Engineer: The target is a MoaF-related domain-containing protein from Kribbella: MKLIGHRVRVSYDSGAEYQVEYLSADKLRWSAVAGPTTGNSGIEEPTILELRDGVYWLNWLEADGTSISQVLDLNDLSLSEFSTYTTDTGDREKSFQQPAVVVLEQ

The starting binder is a nanobody: QVQLVESGGGLVQPGGSLRLSCAASGFTVEDYTMAWFRQAPGKEREGVSWLNADTGETTYVDSVKDRFTISRHNANNTVYLQMNMLKPEDTAIYYCAAGKHSGFFFPEGRFKYWGQGTQVTVSS

Predicted structure:
Amino acid sequence: MKLIGHRVRVSYDSGAEYQVEYLSADKLRWSAVAGPTTGNSGIEEPTILELRDGVYWLNWLEADGTSISQVLDLNDLSLSEFSTYTTDTGDREKSFQQPAVVVLEQ
Amino acid sequence: QVQLVESGGGLVQPGGSLRLSCAASGFTVEDYTMAWFRQAPGKEREGVSWLNADTGETTYVDSVKDRFTISRHNANNTVYLQMNMLKPEDTAIYYCAAGKHSGFFFPEGRFKYWGQGTQVTVSS
């Protein structure tokens, strides 16, 4: 799949920014470069499906029960993200965001 | 019992400075991502600055970048917000908050502990 080996910068309206590298069909690495978690990094294990040429659906769970679902279109550099998470009161909340995406040099 | 107590707010002229303090008890500030939020009249509460628990790195929204500095003093278990070059637009109630983070996503709902707030008013 063409996604593997790409690095992107993802920028959210909140001011949070990440660099993401797609390492394999089931592994990505992220680094927070702006926002509340700046300096943190991690490895995620997404399920990745190619919906059509250059369009990917990525889904993963984080250790705290946060779920992330993304549709990344490399043809137009769009990203749509739906996520769910647990608040500090134990309630489940959802978020929908369309952060800006820039492909970084390999 | 966990407590966050803000102090140092007040009335200041445009261009002036204030230093806000957030004294924490019941937990160690070094173990939490500490943040300042603010809420202006008629507006939603917004994040202003963060101090990352794991790395010690600081982050600011663009509107306060280069004017505000978040810091922490571990011996006193206190977090500070130094506010310089204050503008009328900085008028708000300022809140200290503490949260733990994990993974990629860190929404505002993960800040478990909140102070009662301190008023900052910038006017001539």

How does it sit?

Analyst: It has no dependable pose on the target. Structures and outcomes here are all computed, with no experimental confirmation. Every mutation is in the binder, and numbering is sequential along each chain, without an antibody scheme.

Engineer: The first round pairs Asn52→Leu in CDR2 with Phe104→Leu in CDR3. Is predicted binding stronger or weaker?

Analyst: Weaker. Leucine removes a polar amide at one position and an aromatic ring at the other, but neither design docks reliably, so contacts cannot explain the drop.

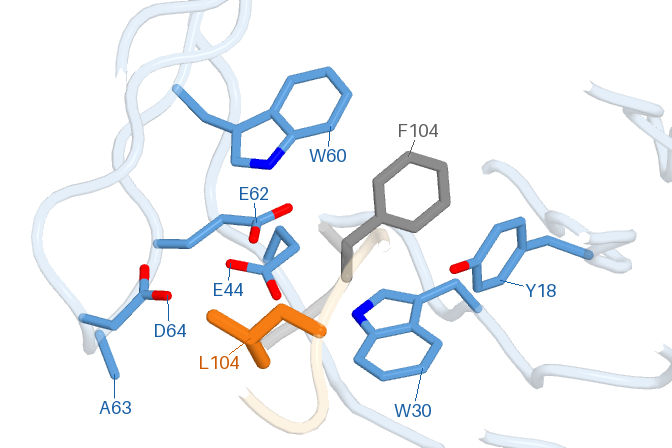
Phe104→Leu near target Tyr18, Trp30 and Glu62, with the old side chain gray, the new one orange and target residues blue. Dashes in these pictures mark polar contacts in a single prediction; a bond that most other predictions lack is treated as absent in the text.

Engineer: Do Asp54→Asn in CDR2 and Phe106→Asp and Arg110→Lys in CDR3 leave binding intact?

Analyst: No, they impair predicted binding. One negative charge disappears and another replaces a hydrophobic ring, with still no settled pose to interpret.

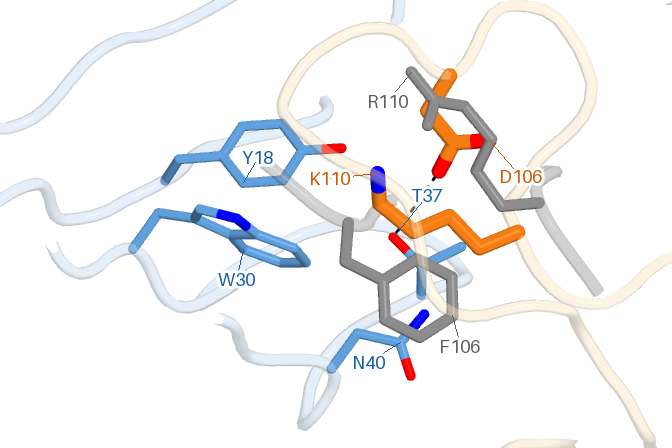
Arg110→Lys and Phe106→Asp, the old binder laid onto the new pose, with target Tyr18, Trp30, Thr37 and Asn40.

Engineer: Does Asp54→Tyr with Phe104→Leu weaken or strengthen the association?

Analyst: It weakens it in the prediction. The placement remains uncertain, and the starting design stays the parent sequence.

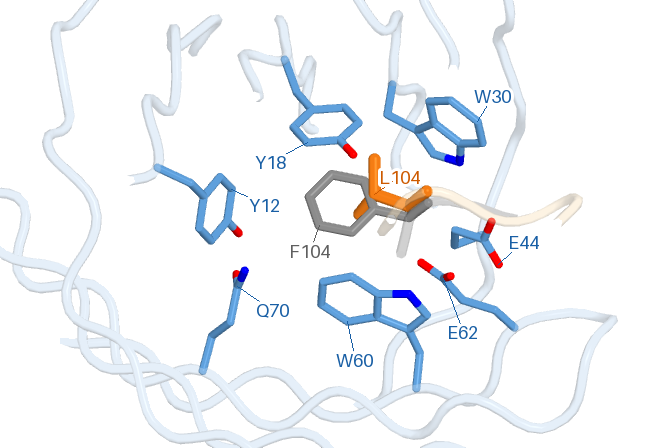
Phe104→Leu with target Tyr18, Trp30 and Glu62.

Engineer: Could Thr33→His in CDR1, Glu57→Asp in CDR2, and Ser102→Gly and Phe104→Arg in CDR3 weaken the interaction?

Analyst: Unlikely; they are predicted to strengthen it greatly, and this becomes the parent sequence. A defined pose appears. Arg104 lies against the target's Tyr18, Trp30 and Glu62, forms a salt bridge with Glu62, and hydrogen-bonds through its backbone to Tyr18 and Thr37. Arginine's flat, positive tip suits aromatic rings beside an acid, whereas phenylalanine offers no charge. Asp57 rests on target Thr38, while His33 and Gly102 only graze target Pro36 and Asn40, respectively. Arg104 looks central, though the mutations arrive together.

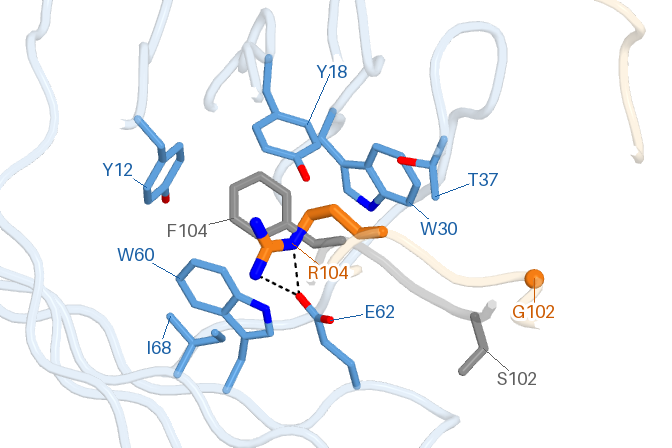
Phe104→Arg and Ser102→Gly with target Tyr18, Trp30, Thr37 and Glu62.

Engineer: Would Asp57→Asn with CDR3's Pro107→Thr hurt how the binder sticks?

Analyst: Yes, it's predicted to hurt badly, and the pose is lost. In the parent sequence, Asp57 meets target Thr38 and Pro107 meets target Tyr85. Losing the charge may matter, or losing proline's ring may loosen CDR3.

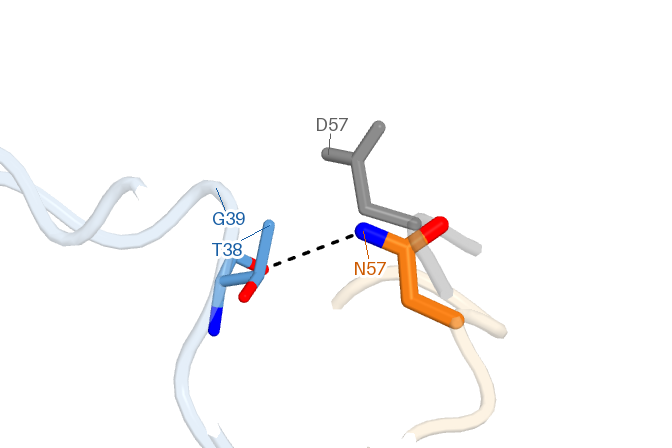
Asp57→Asn with target Thr38 and Gly39.

Engineer: Do Arg104→Lys and Phe111→Leu, both in CDR3, strengthen or weaken the complex?

Analyst: They weaken the modelled complex sharply, leaving no reliable pose. Lysine keeps the charge but lacks the flat guanidinium group that may fit beside target Tyr18 and Trp30. Phe111's ring, which lies on target Pro36, also goes.

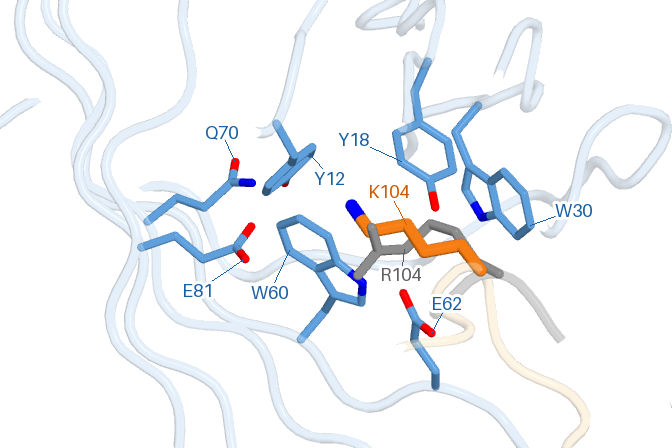
Arg104→Lys with target Tyr18, Trp30 and Glu62.

Engineer: With His33→Ile, Asp57→Tyr, CDR2's Thr59→Glu and Arg104→Asn, is predicted binding stronger or weaker?

Analyst: Much weaker, with no clear placement. Short, neutral asparagine cannot form the salt bridge to target Glu62. Larger side chains also replace Asp57 and Thr59, which both lie against target Thr38, so crowding may contribute.

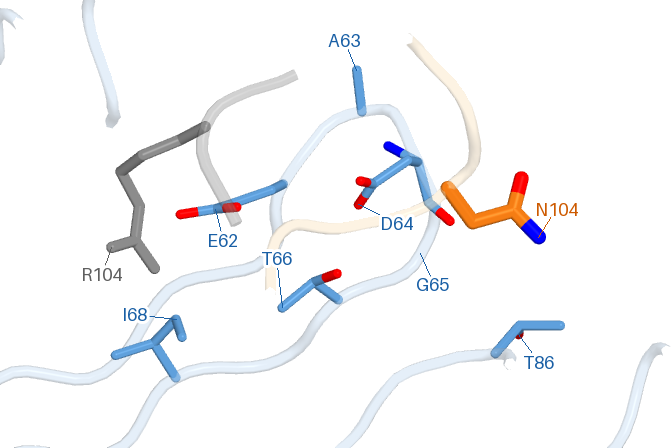
Arg104→Asn, the variant laid onto the earlier pose, with target Glu62, Asp64 and Thr66.

Engineer: Do Gly103→His, Pro107→Phe and Phe111→Met, all in CDR3, leave binding intact?

Analyst: No, predicted binding falls steeply and the pose dissolves. Gly103's backbone hydrogen-bonds to target Asn40, a close approach that a side chain might obstruct. The rings resting on target Tyr85 and Pro36 change too.

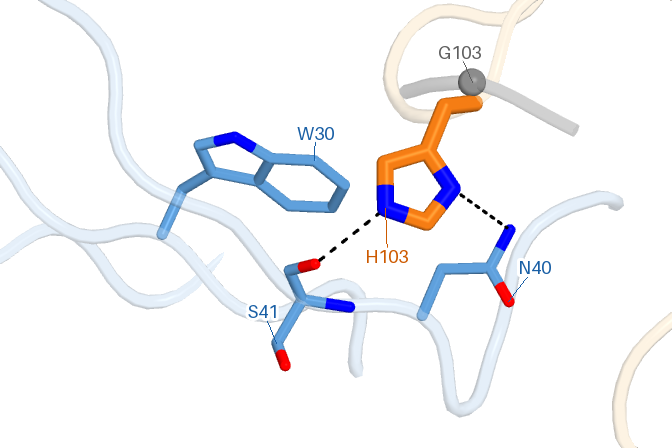
Gly103→His with target Trp30, Asn40 and Ser41.

Engineer: Does Thr59→Phe, with Phe105→His and Gly109→His in CDR3, weaken or strengthen the association?

Analyst: It weakens the computed association greatly, and docking becomes uncertain. Phe105 lies against target Thr66 and Tyr85, where histidine would be more polar. Gly109 makes a backbone-to-backbone hydrogen bond with target Asp88, and Thr59 meets target Ala34 and Thr38; neither spot may have room for a ring.

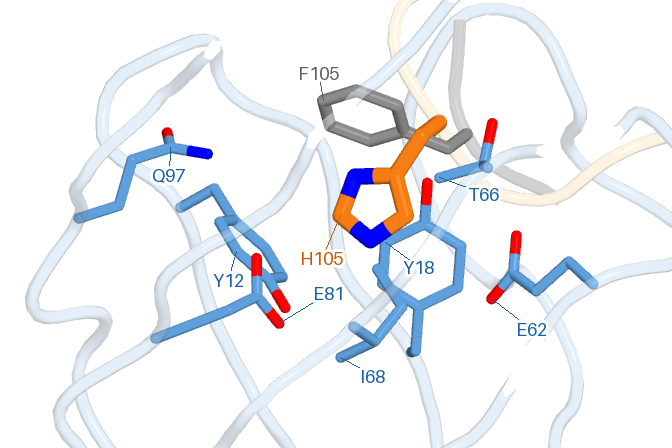
Phe105→His with target Tyr18, Thr66 and Ile68.

Engineer: Could His33→Val, Asn52→Tyr and Pro107→Tyr weaken the interaction?

Analyst: Yes, they likely weaken it a great deal, and no steady pose remains. Asn52 hydrogen-bonds to target Asn40 and to the backbone of target Thr37 and Thr38. Bulky tyrosine probably cannot reproduce that compact network, though losing Pro107 could also be responsible.

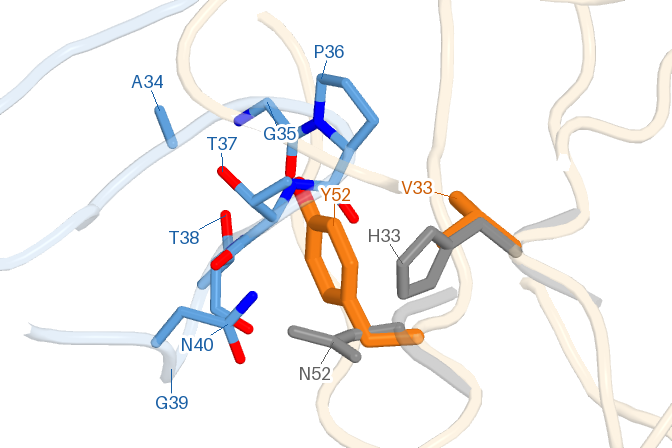
Asn52→Tyr and His33→Val, the variant laid onto the earlier pose, with target Pro36, Thr37, Thr38 and Asn40.

Engineer: Would CDR2's Trp50→Phe, plus Asp57→Glu, Arg110→Ser and Phe111→Ile, hurt binding?

Analyst: Yes, they're predicted to hurt severely, and the binder loses its placement. Arg110 forms a salt bridge with target Asp64 and hydrogen-bonds to target Thr66 and the Thr86 backbone; serine has neither that reach nor the charge. The smaller residues at 50 and 111 may also cover target Pro36 less well.

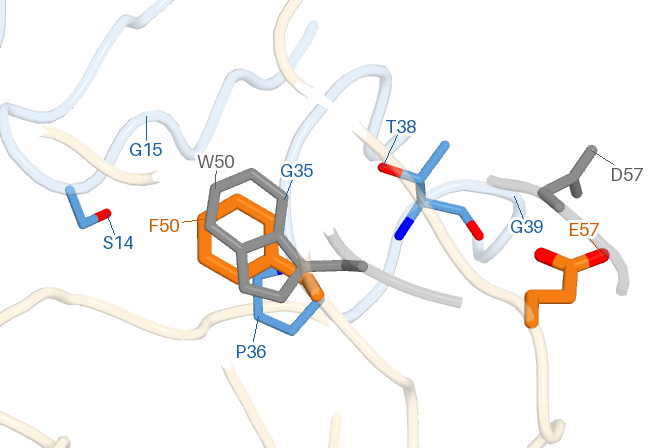
Trp50→Phe and Asp57→Glu with target Gly35, Pro36 and Thr38.

Engineer: Do Asp57→Glu, Arg104→Lys, Phe105→Leu and Phe106→Leu strengthen or weaken the complex?

Analyst: They weaken it greatly in the prediction, with no trustworthy pose. Each swap is conservative, yet together they alter the shapes meeting target Thr38, Glu62, Tyr85 and Pro36. Retaining charge and hydrophobicity appears insufficient.

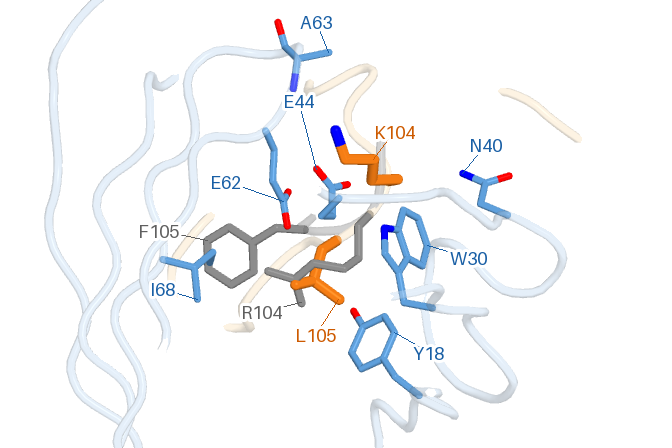
Arg104→Lys and Phe105→Leu with target Tyr18, Trp30 and Glu62.

Engineer: With His33→Thr and Phe106→Leu, is predicted binding stronger or weaker?

Analyst: Stronger, giving a new parent sequence. The restored Thr33 brushes target Pro36 as histidine does, so the pose apparently does not need His33. Leu106 touches target Pro36 and Thr37 more lightly than phenylalanine. Arg110 gains a hydrogen bond to the target's Asp64 backbone, while Trp50, Asn52 and Thr59 give up their contacts with target Gly35, the Thr37 backbone and Ala34, respectively. The binder may settle differently, but these contacts don't clearly explain the gain.

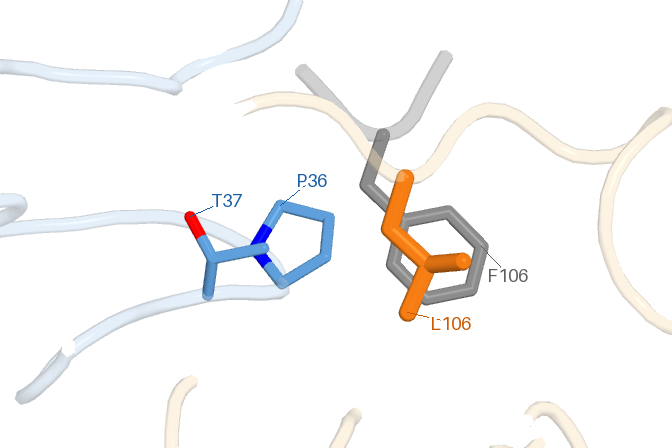
Phe106→Leu with target Pro36 and Thr37.

Engineer: Do Arg104→Tyr, Phe105→Leu, Pro107→Val and Arg110→Lys leave binding intact?

Analyst: No, they badly impair predicted binding, and the pose is gone. Tyrosine cannot form a salt bridge with target Glu62, lysine offers fewer hydrogen-bond donors around target Asp64, and both rings against target Tyr85 are replaced.

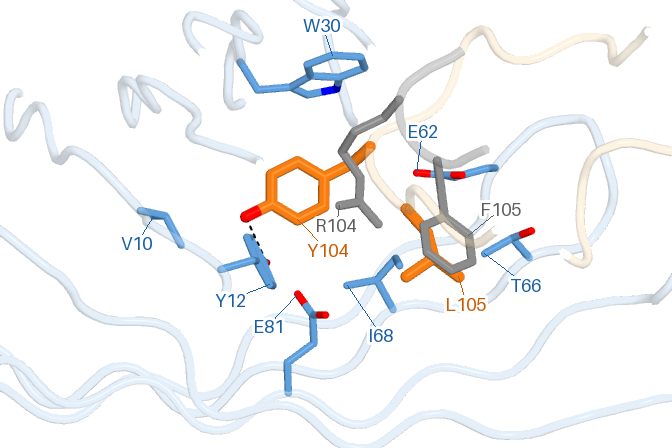
Arg104→Tyr and Phe105→Leu with target Trp30, Glu62 and Thr66.

Engineer: Does Asp57→Leu with Arg104→Tyr weaken or strengthen the association?

Analyst: It weakens the modelled association markedly, leaving no firm placement. As with the starting phenylalanine, a ring at 104 leaves target Glu62 without a positive partner. Leucine beside polar target Thr38 may share the blame.

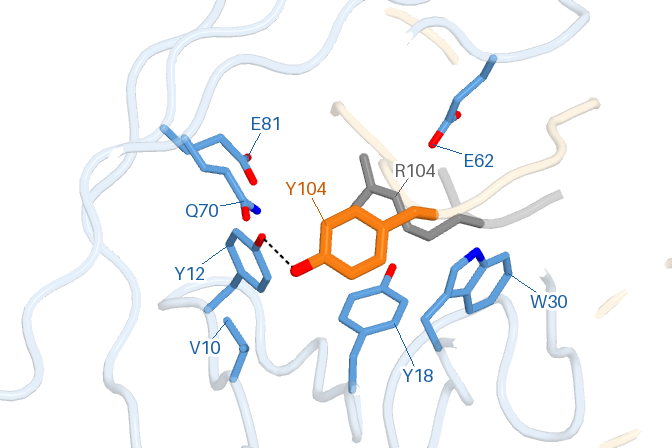
Arg104→Tyr with target Tyr18, Trp30 and Glu62.

Engineer: Could Arg104→Lys with Arg110→Asn weaken the interaction?

Analyst: Yes, a large loss is expected, and the pose becomes unreliable. Both arginines that pair with the target's Glu62 and Asp64 are removed. Lysine's remaining charge seemingly cannot compensate, though the two effects cannot be separated.

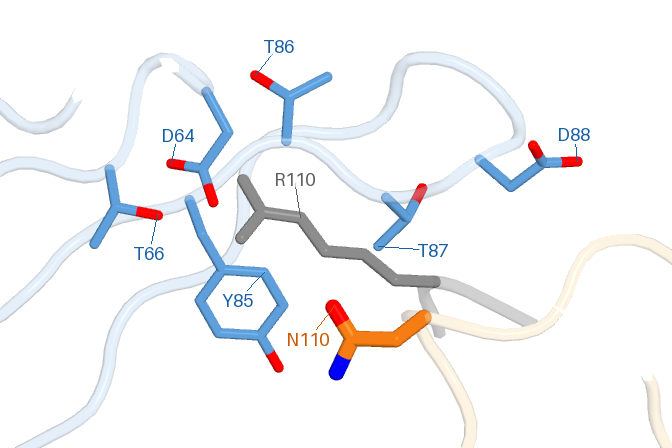
Arg110→Asn, the variant laid onto the earlier pose, with target Asp64, Thr66, Tyr85 and Thr86.

Engineer: Would Ala53→Gly and Asp54→Asn in CDR2, with Lys112→Ser in CDR3, hurt binding?

Analyst: No, they're predicted to help, and all are kept. Lys112 merely rests against target Asp88, whereas Ser112 hydrogen-bonds to it, so a short hydroxyl may fit better than a long positive side chain. Position 53 has no lasting target contact before or after, and Asn54 drops aspartate's faint touch on target Asn40. Asp57 now also meets target Gly39, perhaps because CDR2 relaxes. No single mutation can take the credit.

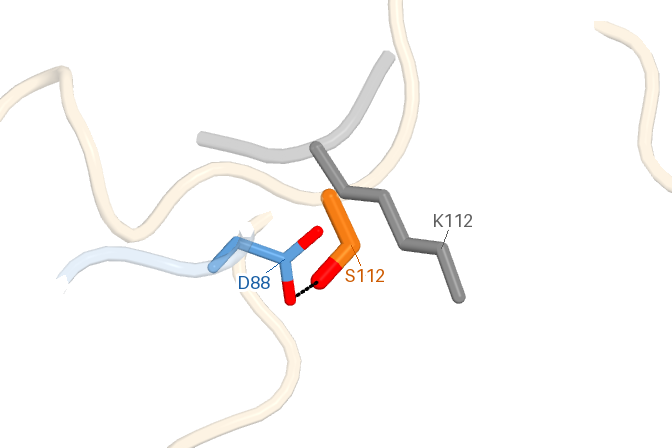
Lys112→Ser with target Asp88.

Engineer: Which design is best overall?

Analyst: This one, with a well-defined interface and far better predicted binding than the start. It carries Ala53→Gly, Asp54→Asn, Glu57→Asp, Ser102→Gly, Phe104→Arg, Phe106→Leu and Lys112→Ser: QVQLVESGGGLVQPGGSLRLSCAASGFTVEDYTMAWFRQAPGKEREGVSWLNGNTGDTTYVDSVKDRFTISRHNANNTVYLQMNMLKPEDTAIYYCAAGKHGGRFLPEGRFSYWGQGTQVTVSS

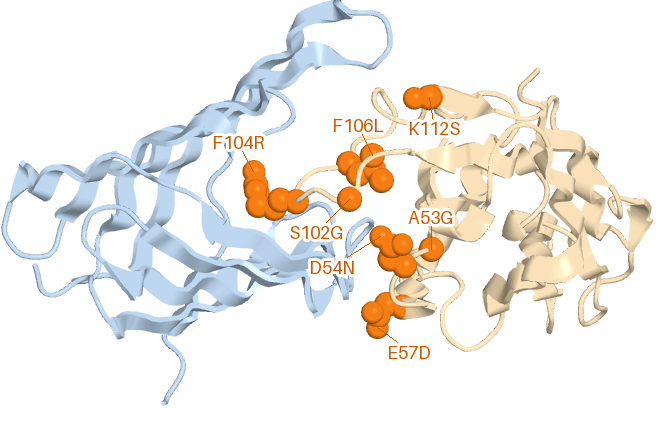
The final complex, with the target pale blue, the binder pale orange and side chains that differ from the start as orange spheres.

Engineer: What does this target want from a binder?

Analyst: The predictions favor a CDR3 anchored by arginines: Arg104 at the target's Tyr18, Trp30 and Glu62, and Arg110 at its Asp64, Thr66 and Thr86. Between them, the binder's Phe105 and Pro107 set their rings against target Tyr85, and Leu106 supplies hydrophobic contact at target Pro36 and Thr37. Gly103 bonds through its backbone to target Asn40, while Gly109 and Ser112 bond to target Asp88. In CDR2, Trp50 covers target Pro36, and the compact, polar Asn52, Thr55, Asp57 and Thr59 line the target's stretch from Gly35 to Asn40.

Since mutations always come in groups, the individual preferences are inferences. The predictions argue against replacing either arginine, even with lysine, removing Phe105 or Pro107, or adding bulk at Gly103, Gly109 or the small CDR2 contact residues.